# Mutations in an antibody Fv modelled against a bacterial S4 domain protein

## Starting design

The starting design was an antibody Fv placed against a bacterial RNA-binding S4 domain-containing protein.

Target sequence: MSEATIRIDKWLWFARFFKSRTLAGKRCAAGRVRINGVPISKSHQTVQPGDVLTFPQAHDIRVVKVLDTGTRRGPAGEAQTLYEDLDPPQKKSASTEVKPSSALREPGAGRPTKADRRAIDRLKGN

Starting Fv: VH: QVQLVQSGAEVKKPGASVKVSCKASGYNFKLATYHWVRQAPGQGLEWMGYILPVNDDIKYNEKFKGKATMTSDTSASTAYMELSSLRSDDTAVYYCARADLPEMGAFQYWGQGTTVTVSS VL: DIVMTQSPSTLSASVGDRVTITCKASQSIGTILAWYQQKPGKAPKLLISDASTLQSGVPSRFSGSGSGTEFTLTISSLQPDDFATYFCQQDRIYPPTFGQGTKLEIK

All structures and binding outcomes described here were computed, not measured. HC and LC mark the Fv's heavy and light chains, each numbered sequentially.

In CDR-H2, HC Tyr50, Leu52, Asn55 and Asp57 gathered around target Asn36. HC Leu31 and Val54 rested on target Leu86, while CDR-H3 lay against target Thr54, Ile61 and Val63. LC Asp91 and Asp50 formed salt bridges with target Arg34 and Arg32, respectively. Each variant was compared with its parent, the best design up to that point.

## HC N55W

HC N55W produced a large loss of predicted affinity. HC Asn55 had hydrogen-bonded to target Asn36 and the Gly50 backbone while touching Val52. The variant could not be placed reliably, perhaps because a bulky indole cannot reproduce the bonding geometry of a small amide.

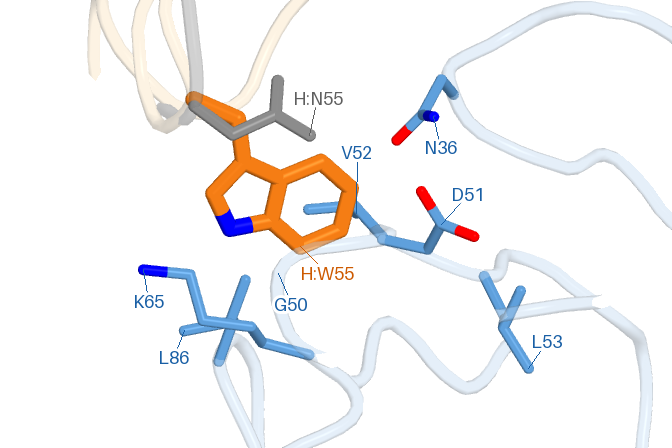
HC N55W is overlaid on the parent's pose, with the old side chain gray, the new one orange and target residues, including Asn36, Gly50 and Val52, blue. These views use one predicted model apiece and draw its polar contacts as dashes; some don't hold up in repeat predictions, and the text doesn't count them.

## HC L52F and HC L101I

With HC L52F and L101I, the complex was predicted to be much less stable. HC Leu52 had fitted against target Asn36 and Val52, whereas HC Leu101 only grazed target Arg118. No dependable pose emerged. Crowding by the phenyl ring was plausible, but neither mutation was tested alone.

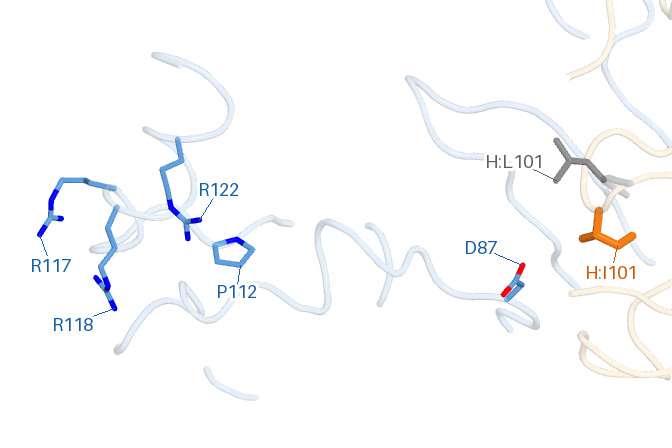
HC L101I is shown with target Pro112, Arg117 and Arg118.

## HC N55F

The HC N55F variant was compared with the parent, and its modelled binding was judged far worse. Phenylalanine cannot supply the side-chain hydrogen bonds to target Asn36 and Gly50, and the pose again became uncertain. Together with the tryptophan result, this suggested that aromatic bulk was a poor exchange for those bonds.

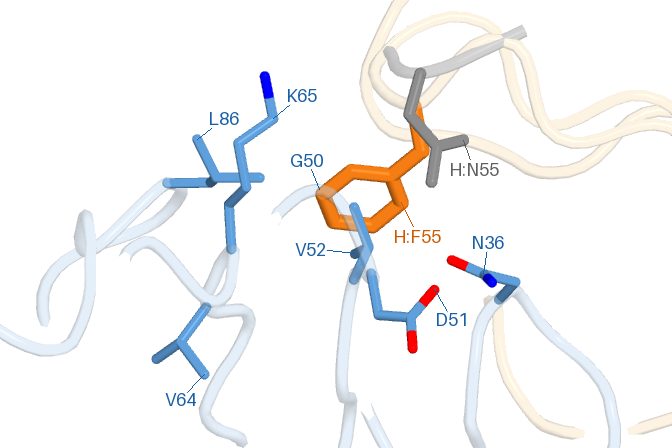
HC N55F is overlaid on the parent's pose beside target Asn36, Gly50 and Val52.

## HC L31M

The predicted interaction between the target and the HC L31M variant suffered greatly. HC Leu31 had leaned on target Leu86 and Asp87, and the variant gave no trustworthy arrangement to compare. Methionine is also hydrophobic, so leucine's branched, less flexible shape may have mattered.

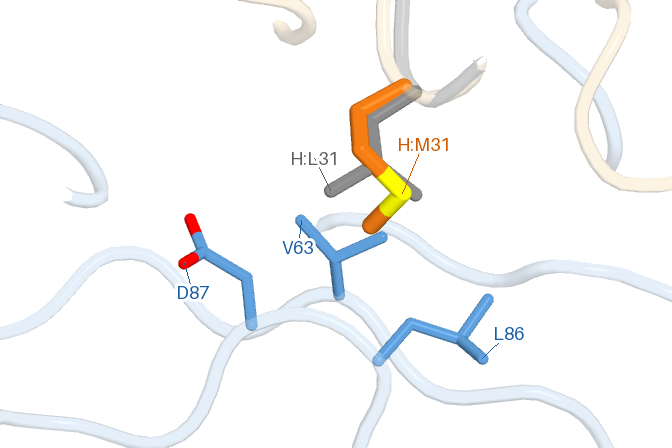
HC L31M is superimposed on the parent's pose near target Val63, Leu86 and Asp87.

## HC L52F, HC N55L and LC Y94R

The variant combining HC L52F, HC N55L and LC Y94R was predicted to be a far weaker binder than the parent. It altered the packing at target Asn36 and Val52, removed the HC Asn55 amide, and replaced a ring lying on target Val38 and Pro39 with a charged side chain. Its placement was unresolved, and no single mutation could be blamed. The starting design remained the parent.

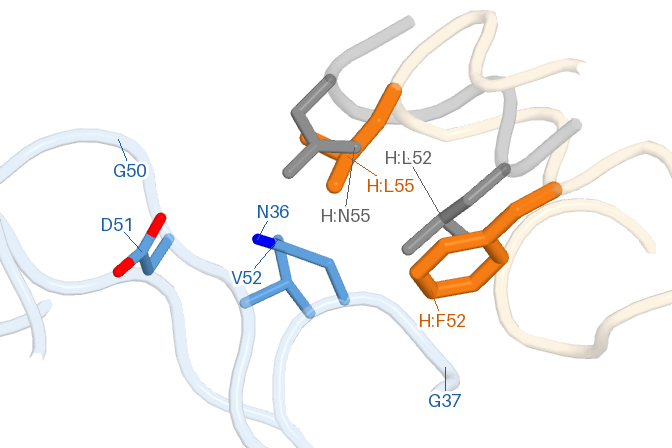
HC N55L and L52F are shown with target Asn36, Gly50 and Val52.

## LC I29V, LC T53S and LC D91E

The model suggested that LC I29V, T53S and D91E together left affinity higher than before. LC Glu91 kept the salt bridge to target Arg34, LC Ser53 lacked threonine's contact with target Arg111, and LC position 29 made no lasting contact in either form.

The pose shifted, bringing LC Ile32 onto target Pro39 in place of LC Tyr94. The bridge to target Arg32 was lost, and HC Val54 left target Val52. Glutamate's longer reach may have permitted a better overall fit, although its effect was not isolated. This variant became the parent.

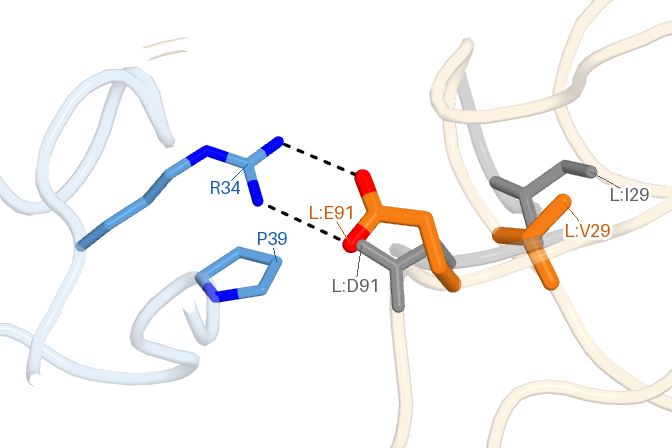
LC D91E and I29V are shown with target Arg34 and Pro39.

## LC S53T and LC E91D

The reversions LC S53T and E91D led to a loss of predicted affinity. LC Asp91 still paired with target Arg34, and LC Thr53 found no stable partner. The bridge to target Arg32 returned, while LC Tyr94 replaced LC Ile32 on target Pro39. Because LC Val29 was retained, it seemed insufficient to explain the earlier gain. LC Ser53 and Glu91 were kept.

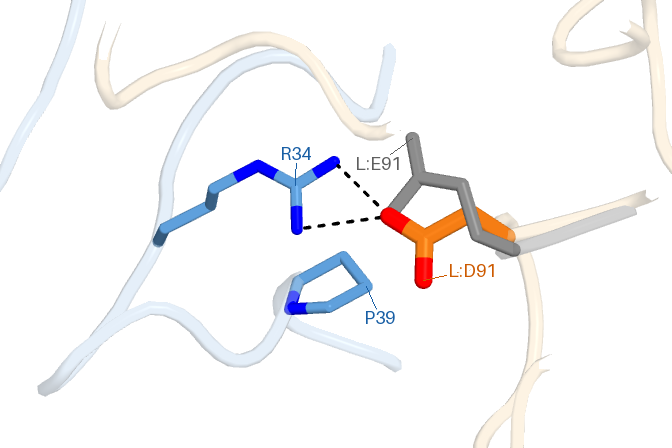
LC E91D is shown near target Arg34 and Pro39, with the parent laid onto the new pose.

## HC D100K

Once the binder acquired HC D100K, the computed complex was much more stable. HC Asp100 had made no persistent contact, whereas lysine formed a salt bridge with target Asp116 and lay against target Leu104. As the pose adjusted, HC Tyr27, Asn28 and Leu101 reached target Glu106, Ala103 and Leu104, respectively. A longer, positive side chain probably helped engage this C-terminal region. The mutation was carried forward.

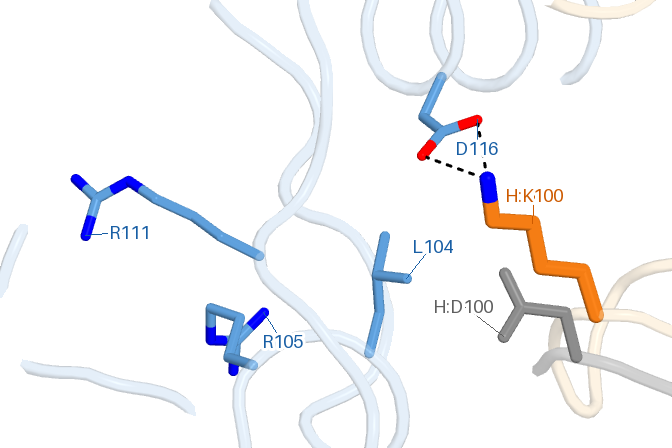
HC D100K is shown with target Leu104, Arg105, Arg111 and Asp116.

## HC D57E

Set against the new parent, the HC D57E variant was judged worse in predicted binding. HC Asp57 had hydrogen-bonded to target Asn36. Glutamate still touched that residue but lost the bond and sat near the similarly charged target Asp51. HC Tyr27, Asn28 and Lys100 also lost their packing against target Glu106, Ala103 and Leu104. The extra methylene appeared to misplace the carboxylate, and the parent was retained.

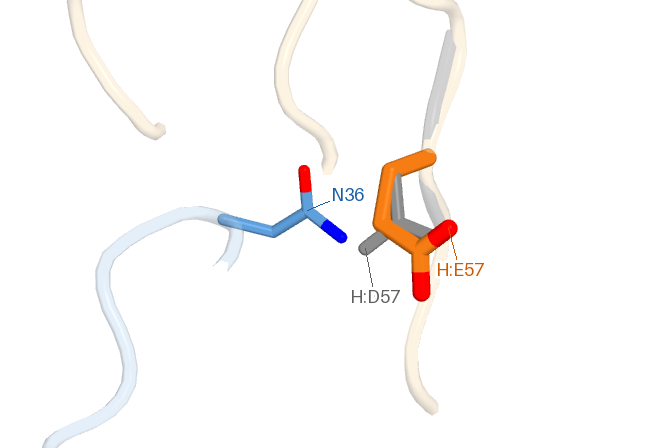
HC D57E is shown beside target Asn36.

## HC D57E, HC A106G and LC P96V

The modelled interaction suffered severely with HC D57E, HC A106G and LC P96V combined. The hydrogen bond to target Asn36 and the same C-terminal packing were lost again. Neither HC position 106 nor LC position 96 steadily touched the target before or after, so the contacts did not explain the larger penalty. Altered loop flexibility was one possibility. The variant was dropped.

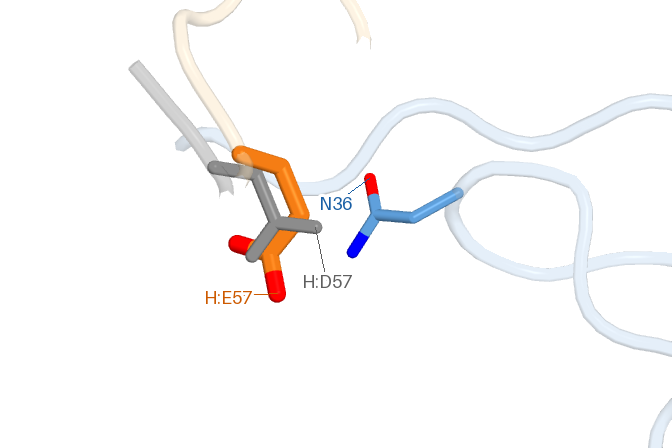
The HC D57E mutation of this combination is shown with target Asn36.

## HC G26L and HC D57E

The variant carrying HC G26L and D57E was expected to be a stronger binder than the parent. HC Leu26 reached target Ala109, where glycine had made no consistent contact. HC Glu57 again lacked the hydrogen bond to target Asn36. In the shifted pose, HC Lys59 met target Val38, and contacts with target Ala103 and Leu104 disappeared.

Since HC D57E alone had been unfavorable in the same parent, the gain was attributable to adding leucine, plausibly through its nonpolar contact. Both mutations were carried forward.

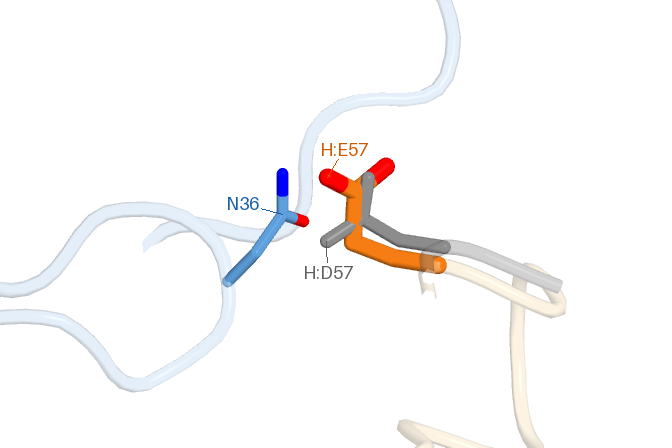
HC D57E in this variant is shown next to target Asn36.

## HC V54Y

The model indicated that HC V54Y left affinity far lower than before. HC Val54 had touched target Leu86, and tyrosine extended to target Val52 and Lys65 as well. However, the pose moved and HC Asn55 lost its packing against target Val52. The ring may have disturbed the fit of CDR-H2 despite its broader contact. Valine was kept.

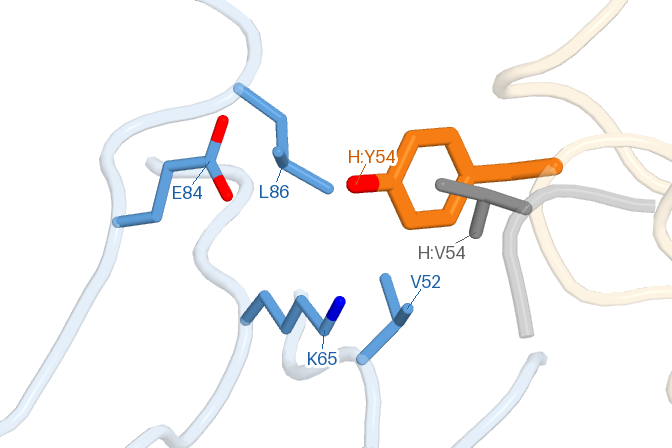
HC V54Y is shown with target Val52, Lys65, Glu84 and Leu86.

## HC K59F and HC E103R

HC K59F with E103R gave a large drop in predicted affinity. HC Lys59 had rested on target Val38. HC Glu103 had formed a salt bridge with target Arg117, made backbone hydrogen bonds with Arg34 and Lys124, and touched Ile61. The variant had no reliable pose and was discarded. Charge reversal among these basic residues was a likely cause, though the phenylalanine may have contributed.

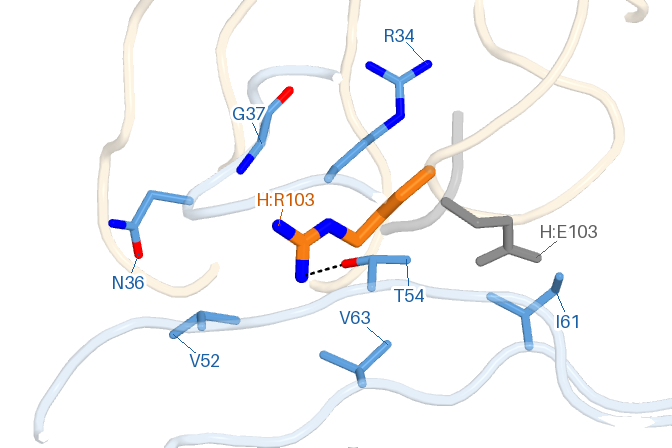
HC E103R is shown with target Arg34, Thr54, Ile61 and Val63.

## HC Y27E and LC Y94I

With HC Y27E and LC Y94I in place, the complex was predicted to be far less stable. HC Tyr27 had lain along target Gly110, Arg111 and Pro112 and hydrogen-bonded to Arg111, whereas glutamate merely brushed target Arg117. LC Ile94 preserved the contact with target Val38. This pointed to loss of the HC ring as the main cost, without isolating it. The parent was unchanged.

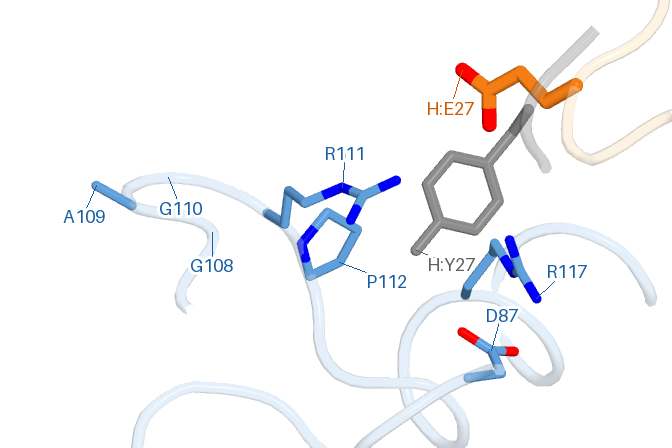
HC Y27E is shown with target Gly110, Arg111, Pro112 and Arg117.

## Final design and target preferences

The best design carried HC G26L, D57E and D100K with LC I29V, T53S and D91E. Its predicted binding was far better than that of the starting design, and its interface was modelled with confidence.

Final Fv: VH: QVQLVQSGAEVKKPGASVKVSCKASLYNFKLATYHWVRQAPGQGLEWMGYILPVNDEIKYNEKFKGKATMTSDTSASTAYMELSSLRSDDTAVYYCARAKLPEMGAFQYWGQGTTVTVSS VL: DIVMTQSPSTLSASVGDRVTITCKASQSVGTILAWYQQKPGKAPKLLISDASSLQSGVPSRFSGSGSGTEFTLTISSLQPDDFATYFCQQERIYPPTFGQGTKLEIK

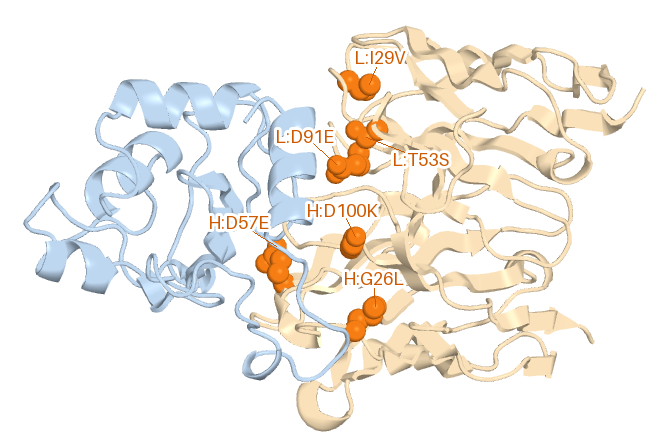
The final complex is shown with the target pale blue, the binder pale orange and side chains that differ from the start as orange spheres.

The predictions favored a compact CDR-H2 around target Asn36 and Val52, with hydrogen bonds from HC Asn55 and Tyr50 and packing from HC Leu52. Branched aliphatic residues at HC 31 and 54 suited target Leu86. At HC 57, aspartate was preferred when tested alone, although the final design carried glutamate.

The favored designs paired acidic LC Glu91 and HC Glu103 with target Arg34 and Arg117, and covered target Ala109 to Pro112 with nonpolar HC Leu26 and aromatic HC Tyr27. Lysine was strongly preferred to aspartate at HC 100, though its bridge to target Asp116 was absent from the final interface.

The predictions argued against aromatic bulk at HC 54 and 55 and methionine at HC 31. On the weaker evidence of combined mutations, they also disfavored phenylalanine at HC 52, a positive charge at HC 103 and loss of the ring at HC 27.